# Design review: a minibinder for an ATP synthase delta/epsilon subunit

The starting design is a 67-residue minibinder with two helices joined by a stretch of loop and a short strand. Its target is the ATP synthase F1 complex delta/epsilon subunit N-terminal domain-containing protein from unclassified Candidatus Saccharibacteria, possibly represented here by a single domain.

Target sequence: MSPDQTMQVKVFAPFKVYYEGPAKSLSGVNDTGPFDILAGHKNFMSLLKPGELAVTTPDHREIKLPIKRGVMHVKADKITVFLDV

Starting design: GPKYSKKEKKELIKAIKDVIKYLEEFLKIVEEGLDEDESIEVGVTAEDIKKMIKRAKRKLKQVEAAN

Predicted structure:
């Protein structure tokens, strides 16, 4: 997958959707340290550690969210992030 | 306790139920080590997911009982 391809990302908690839409990348922190996800990433599920979650949109805007905990699932260019679970 | 409009309460209940459904599906993936017909790298335990489900179910009961 080229870096110009996009993913579909949903970042939400039980009470609020923080972002739902296309993304060029998503970054955050897990047990292995900082990570980045781009289109073409293999299937992956990870616990998220406290830190900054950042979504880069196709129009080159960056959405930065301070988080405390969550879980992330990556499959077929879709990323689902559940915060505060 | 917190007070919600009728619309907010209905939307919250649906959102929490959807989260529980997603987490139950994630639990299957973690326990099986497969995401449908593909292997998956897993950086979360089944116990972590079970705790998340328990917390979400507790919150659902609180919202259902509110107002």
């Amino acid at each position: 997958m080229s870096p110009d391809q996009t993913m579909q990302v949903k970042v939400f908690a039980p009470f609020k959707v923080y972002y739902e839409g296309p993304a060029k990348s998503l970054s955050g922190v897990n047990d292995t340290g900082p990570f980045d996800i781009l289109a073409g990433h293999k299937n992956f599920m990870s616990l998220l550690k406290p830190g900054e979650l950042a979504v880069t949109t196709p129009d080159h805007r960056e959405i930065k969210l301070p988080i405390k905990r969550g879980v992330m699932h990556v499959k077929a260019d879709k990323i689902t992030v559940f915060l505060d679970v | 306790g917190p007070k919600y409009s009728k619309k907010e309460k209905k939307e919250l209940i649906k959102a929490i139920k959807d989260v529980i459904k997603y987490l139950e599906e994630f639990l299957k993936i973690v326990e099986e080590g497969l995401d449908e017909d593909e292997s998956i790298e897993v950086g979360v335990t089944a116990e972590d997911i079970k705790k998340m489900i328990k917390r979400a179910k507790r919150k659902l009961k609180q919202v259902e009982a509110a107002n």

All structures and effects on binding described here are computed, not measured.

The binder's first helix lays Leu12, Val19, Tyr22, Leu23, Phe26 and Ile29 across a largely hydrophobic target surface that includes Phe12, Phe15, Met45 and Phe82. The binder's strand pairs with the backbone of target Asn43, Met45 and Leu47, and the acidic loop before it meets target Lys75. The second helix rests near target Arg69, Val71 and Val85.

Each variant is made from the working design, meaning the best so far, and compared with it.

## Methionine 52 to phenylalanine

Binder Met52, in the second helix, lies against target Val71 and Val85. Phenylalanine is predicted to make the binder neither tighter nor looser, so methionine stays. The ring reaches target Leu47, Arg69, Gly70, Phe82 and Asp84, while binder Arg55 loses its hydrogen bond to the backbone of target Val85. The gains and losses may cancel.

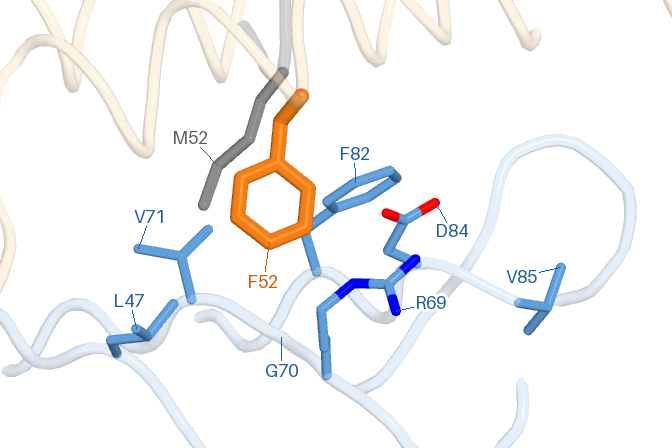
Methionine 52 (gray) to phenylalanine (orange), with target residues including Leu47, Arg69, Val71 and Phe82 in blue. Only one of the repeated predictions is pictured each time, with dashes for its possible hydrogen bonds; the text goes by what most predictions agree on, which may be fewer bonds.

## Phenylalanine 26 to aspartate

Binder Phe26 projects from the first helix among target Met45, Val71, His73 and Phe82. The computed consequence of aspartate is a loss for complex formation, and the change is dropped. Asp26 keeps only the contact with target Met45, and binder Ile29 and Asp35 also lose contacts. A short, charged side chain probably cannot cover this mostly nonpolar patch.

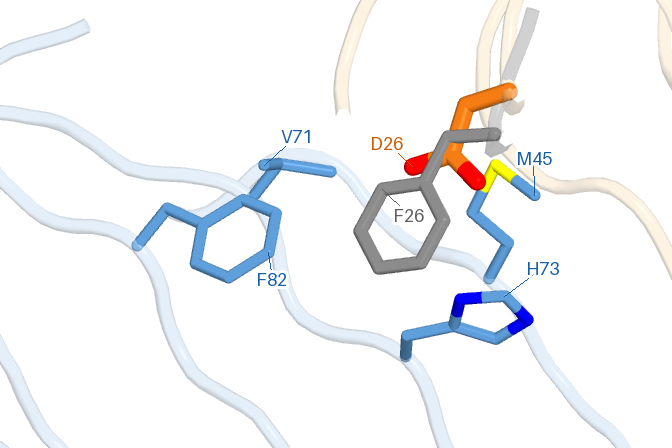
Phenylalanine 26 to aspartate, with target Met45, Val71, His73 and Phe82.

## Aspartate 48 to serine

Binder Asp48, in the second helix, only grazes target Leu47. After the change to serine, the binder is expected to bind far more loosely, so aspartate remains. The variant cannot be placed reliably on the target, and the faint original contact does not explain so large an effect.

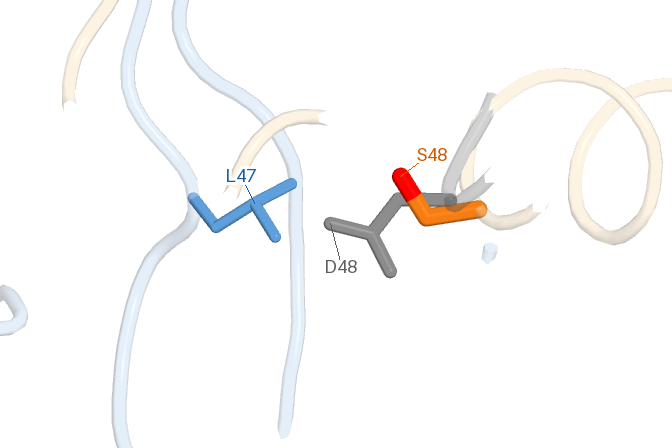
Aspartate 48 to serine, beside target Leu47.

## Arginine 55 to isoleucine

Further along that helix, binder Arg55 leans on target Arg69 despite their shared positive charge, and hydrogen bonds to the backbone of target Val85. In the prediction, isoleucine seems to hurt binding badly, and it is not kept. No dependable arrangement of the complex emerges. Isoleucine's side chain cannot make the hydrogen bond, which may matter more than any relief of repulsion.

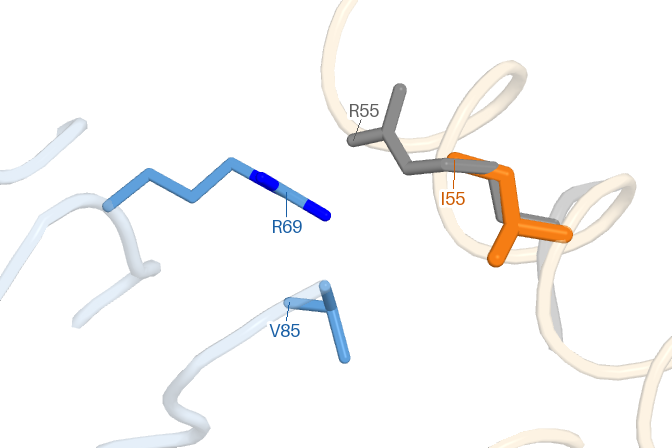
Arginine 55 to isoleucine, with the variant overlaid on the earlier pose near target Arg69 and Val85.

## Glutamate 41 to tyrosine

Glu41, in the binder's strand, forms a salt bridge with target Lys42, touches target Phe44 and pairs with the backbone of target Asn43 and Met45. Should tyrosine be adopted, the target is predicted to be held more weakly, so glutamate stays. Tyr41 contacts only target Met45. Binder Ile40 takes over a backbone bond to that residue, and binder Asp35 loses its links to target His73 and Lys75. This suggests that the strand slips and disturbs the adjoining loop.

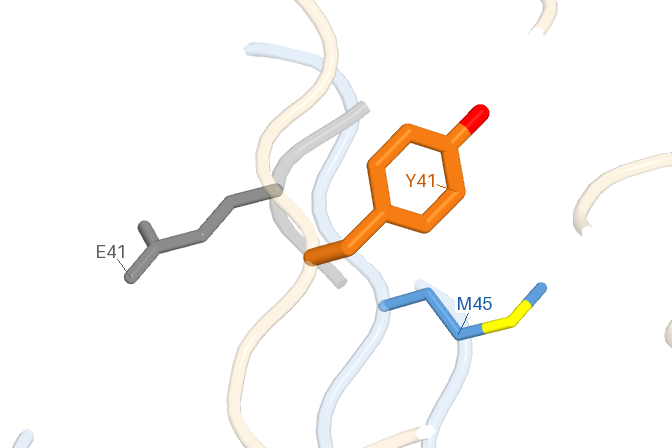
Glutamate 41 to tyrosine near target Met45, with the old binder overlaid on the new pose.

## Alanine 15 to asparagine

Binder Ala15, in the first helix, makes only glancing contact with target Pro14. Introduced into this binder, asparagine is a large improvement in predicted binding, and the variant becomes the working design. Asn15 hydrogen bonds to the backbone of target Ala13 and Pro14, plausibly anchoring the helix to that turn. The binder also settles differently: its Val42 gains a backbone bond with target Leu47, while its Asp35 gives up the hydrogen bond to target His73.

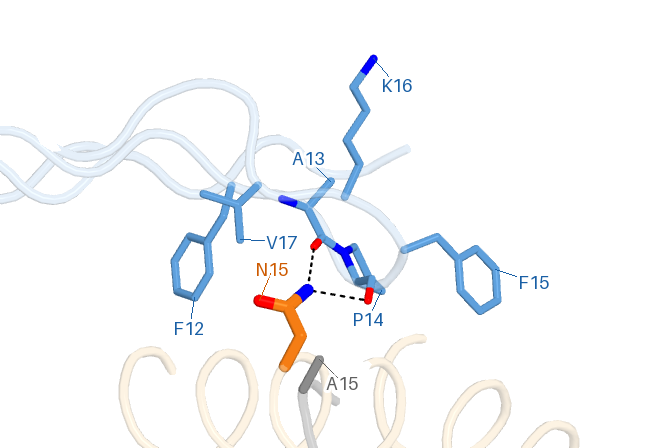
Alanine 15 to asparagine, with the target segment from Phe12 to Val17.

## Tyrosine 22 to threonine

Binder Tyr22, in the first helix, now touches target Phe12, Thr80 and Phe82 and hydrogen bonds to the Thr80 backbone. Threonine is predicted to make a tighter binder and is carried forward. Thr22 retains only target Phe12, while binder Ile29 gains contact with target His73. The smaller residue may let the helix seat more comfortably, though the contacts alone do not establish why.

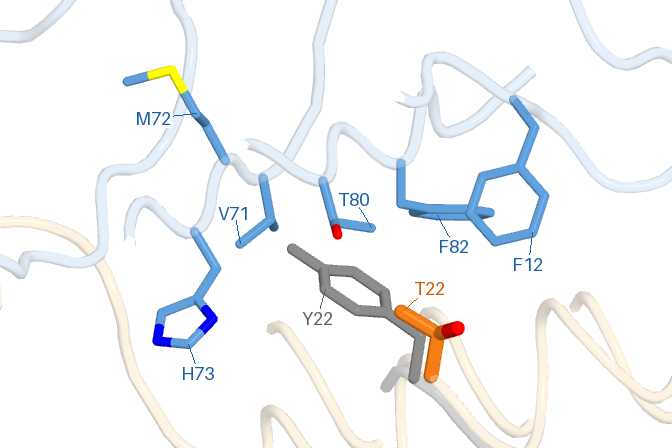
Tyrosine 22 to threonine, with target residues including Phe12, His73, Thr80 and Phe82.

## Methionine 52 to phenylalanine, with Asn15 and Thr22 present

In the working design, binder Met52 meets target Val71, Phe82 and Asp84. Phenylalanine makes no real difference to modelled complex formation, and methionine is retained. The ring keeps those partners and adds target Leu47 and Arg69. Methionine apparently supplies enough hydrophobic bulk already.

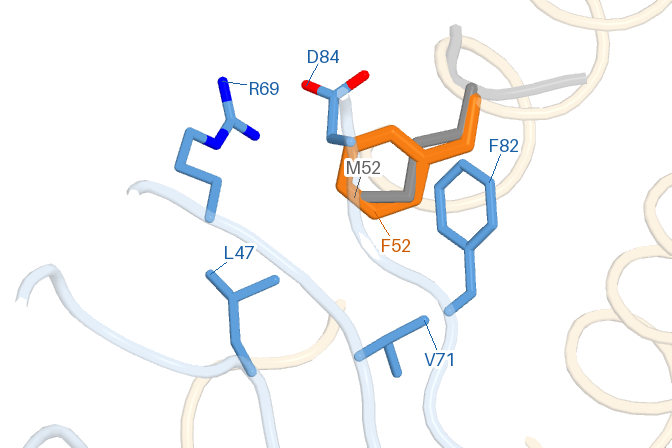
Methionine 52 to phenylalanine, with target Leu47, Arg69, Val71, Phe82 and Asp84.

## Aspartate 48 to tyrosine

Binder Asp48 still just brushes target Leu47. After the change to tyrosine, the binder is expected to bind much as before, and the working design stands. Tyr48 spreads over target Leu47, Arg69, Val71 and Asp84, hydrogen bonding to the last. However, binder Ile49 and Met52 lose target Val71, and binder Lys59 loses a hydrogen bond to target Val85. The ring seems to trade existing contacts for its own.

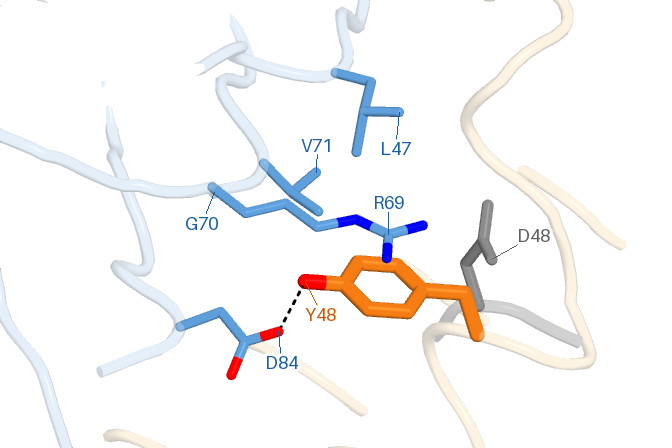
Aspartate 48 to tyrosine, with target Leu47, Arg69, Gly70, Val71 and Asp84.

## Leucine 23 to glutamate

Binder Leu23, in the first helix, rests on target Phe82. Glutamate appears to hurt computed binding severely and is rejected. Glu23 still reaches the same ring, but binder Val19 loses touch with it, and binder Ile49 leaves target Val71. The likely cost is burying a carboxylate against a nonpolar surface with no compensating partner.

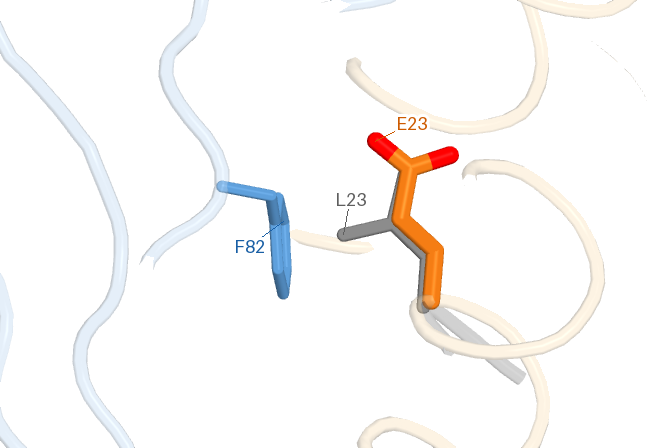
Leucine 23 to glutamate, beside target Phe82.

## Valine 19 to leucine

One helical turn earlier, binder Val19 sits among target Phe12, Pro14 and Phe82. With leucine adopted, the target would be held far more weakly according to the prediction, so valine stays. Leu19 contacts target Phe82 and Val85, and the binder moves. Its Asn15 loses the bond to target Ala13, its Ile16 leaves target Phe15 and its Thr22 leaves target Phe12. The longer side chain probably pushes the helix out of a close fit.

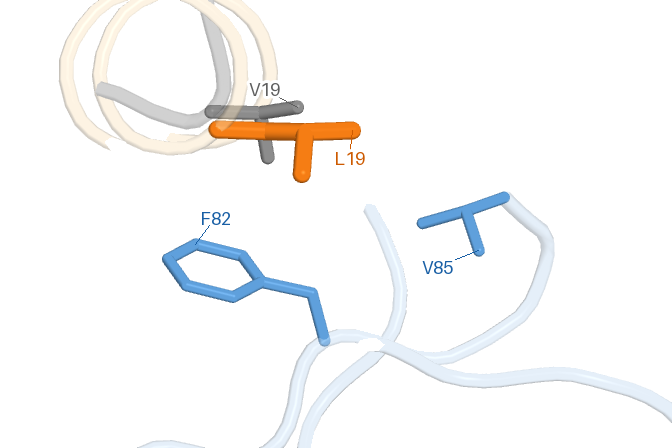
Valine 19 to leucine near target Phe82 and Val85, with the old binder overlaid on the new pose.

## Isoleucine 16 to tryptophan

Binder Ile16, in the first helix, lies against target loop residues Pro14 and Phe15. Introduced here, tryptophan is a major setback for predicted binding and is discarded. Trp16 keeps only target Pro14. Binder Asp35 recovers contacts, but binder Asn15 loses its bond to target Ala13, and binder Val19 and Thr22 come off target Phe12. The indole seems too bulky for the helix to stay seated.

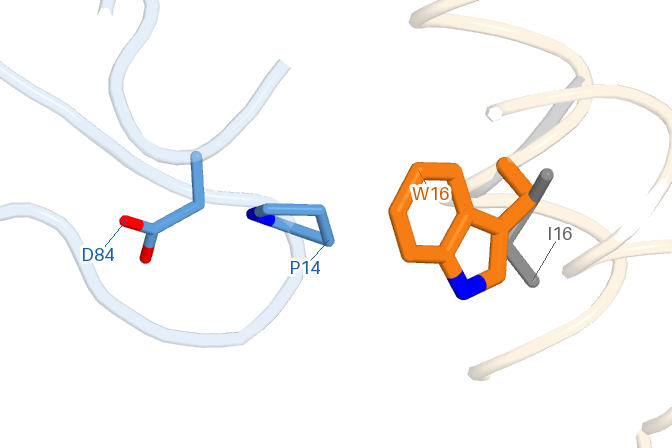
Isoleucine 16 to tryptophan, with target Pro14 and Asp84 and the old binder overlaid on the new pose.

## Isoleucine 16 to leucine

The same binder residue, touching target Pro14 and Phe15, next becomes leucine. The modelled binder is neither tighter nor looser, and isoleucine remains. Leu16 keeps both partners, and only the contact between binder Val63 and target Phe15 disappears. Taken with the tryptophan variant, this suggests that size matters more here than branching.

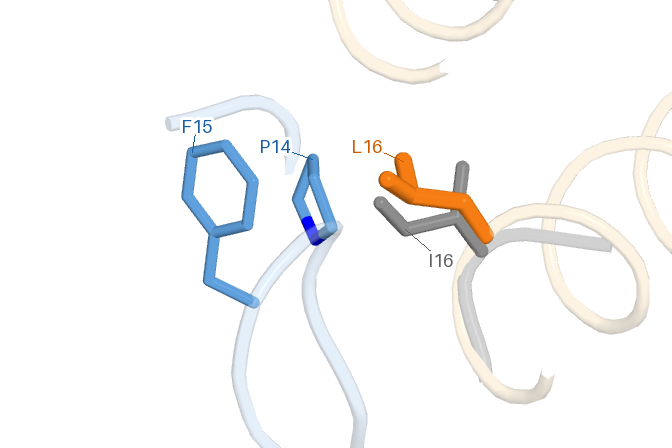
Isoleucine 16 to leucine, with target Pro14 and Phe15.

## Asparagine 15 to threonine

Binder Asn15 hydrogen bonds to the backbone of target Ala13 and Pro14. Threonine brings a predicted loss for complex formation, so asparagine is kept. Thr15 merely skims target Ala13, Pro14, Lys16 and Val17. Although polar, it is probably too short to reach the backbone as the amide does.

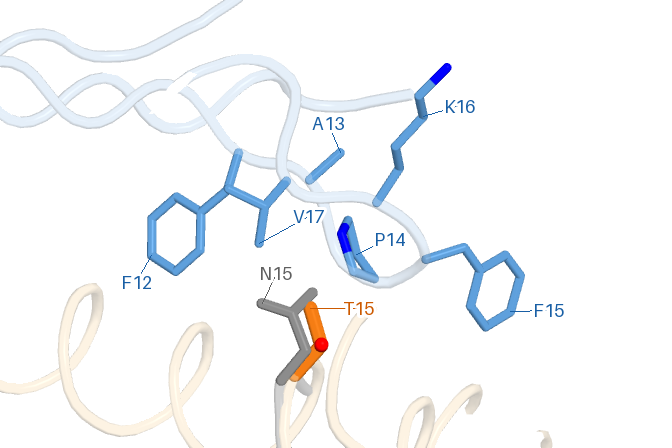
Asparagine 15 to threonine, with the target segment from Phe12 to Val17.

## Valine 42 to isoleucine

Val42, in the binder's strand, has only marginal contact with target Asp31. After the change to isoleucine, the binder is expected to bind more tightly, and this becomes the working design. Ile42 itself hardly reaches target Met45, so direct contact does not explain the gain. The effect may run through the nearby loop, where binder Asp35 now hydrogen bonds to target His73 and Lys75, although binder Val44 and Ile49 lose some packing.

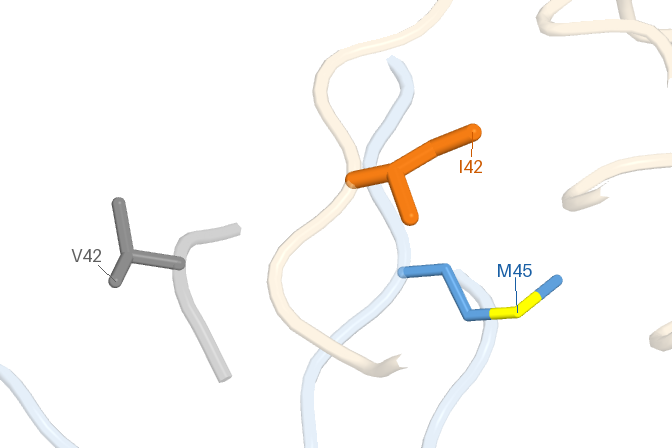
Valine 42 to isoleucine near target Met45, with the old binder overlaid on the new pose.

## Aspartate 35 to glutamate

Besides those hydrogen bonds, binder Asp35 forms a salt bridge with target Lys75. Glutamate seems not to matter for predicted binding, and aspartate stays. Glu35 preserves the salt bridge and the bond to target His73, so the loop can probably absorb the extra length while presenting the same charge.

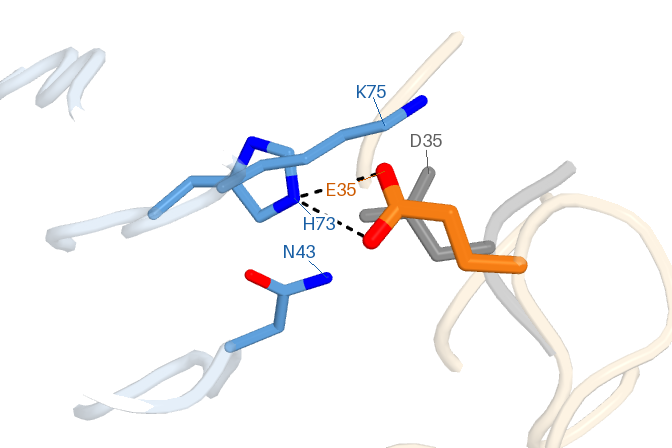
Aspartate 35 to glutamate, with target Asn43, His73 and Lys75.

## Asparagine 15 to threonine, with Ile42 present

Binder Asn15 still bonds to the backbone of target Ala13 and Pro14. Should threonine replace it, the target is expected to be held more weakly, and the change is not taken. Thr15 again makes only faint contacts with the target turn. Binder Ile40 and Ile42 gain contacts, while binder Asp35 loses its hydrogen bonds to target His73 and Lys75. The missing amide bonds, common to both threonine variants, are the likeliest cause.

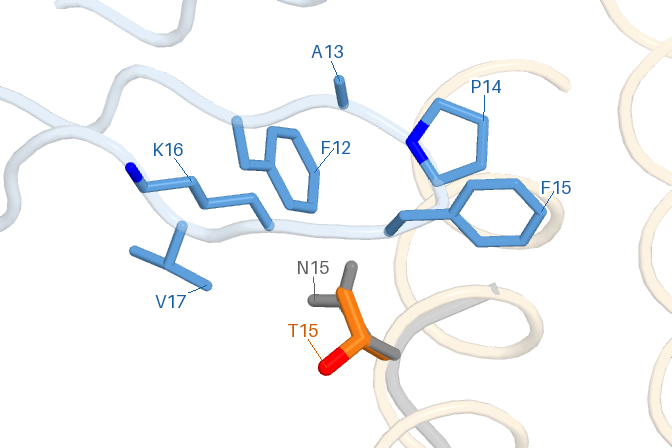
Asparagine 15 to threonine, with target Phe12, Ala13, Pro14, Phe15, Lys16 and Val17.

## The resulting design and what the target wants

The best design of the series carries alanine 15 to asparagine, tyrosine 22 to threonine and valine 42 to isoleucine. It ranks far above the start in predicted binding, and its interface is modelled with confidence.

Final design: GPKYSKKEKKELIKNIKDVIKTLEEFLKIVEEGLDEDESIEIGVTAEDIKKMIKRAKRKLKQVEAAN

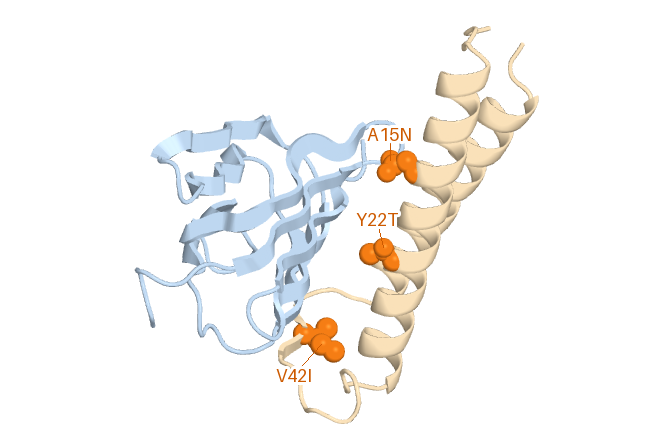
The whole final complex, with the target pale blue, the binder pale orange and the side chains that differ from the start as orange spheres.

The predictions favor a first helix fitted closely to target Phe12, Pro14, Phe15 and Phe82. On the binder, that means asparagine at 15 to bond with the target backbone, isoleucine or leucine at 16, valine at 19, threonine over tyrosine at 22, and hydrophobic Leu23 and Phe26. They disfavor extra bulk at 16 or 19, shorter side chains at 15, and acids at 23 or 26.

They also favor a strand paired with the backbone of target Met45 and Leu47, with binder Glu41 facing target Lys42 and isoleucine at binder position 42. Either acid serves at binder position 35 opposite target His73 and Lys75, whereas tyrosine at 41 is best avoided.

In the binder's second helix, the predictions accept methionine or phenylalanine at 52 and aspartate or tyrosine at 48, with no benefit from the larger rings. Serine at 48 and isoleucine in place of Arg55, each tried only on the starting design, are strongly disfavored.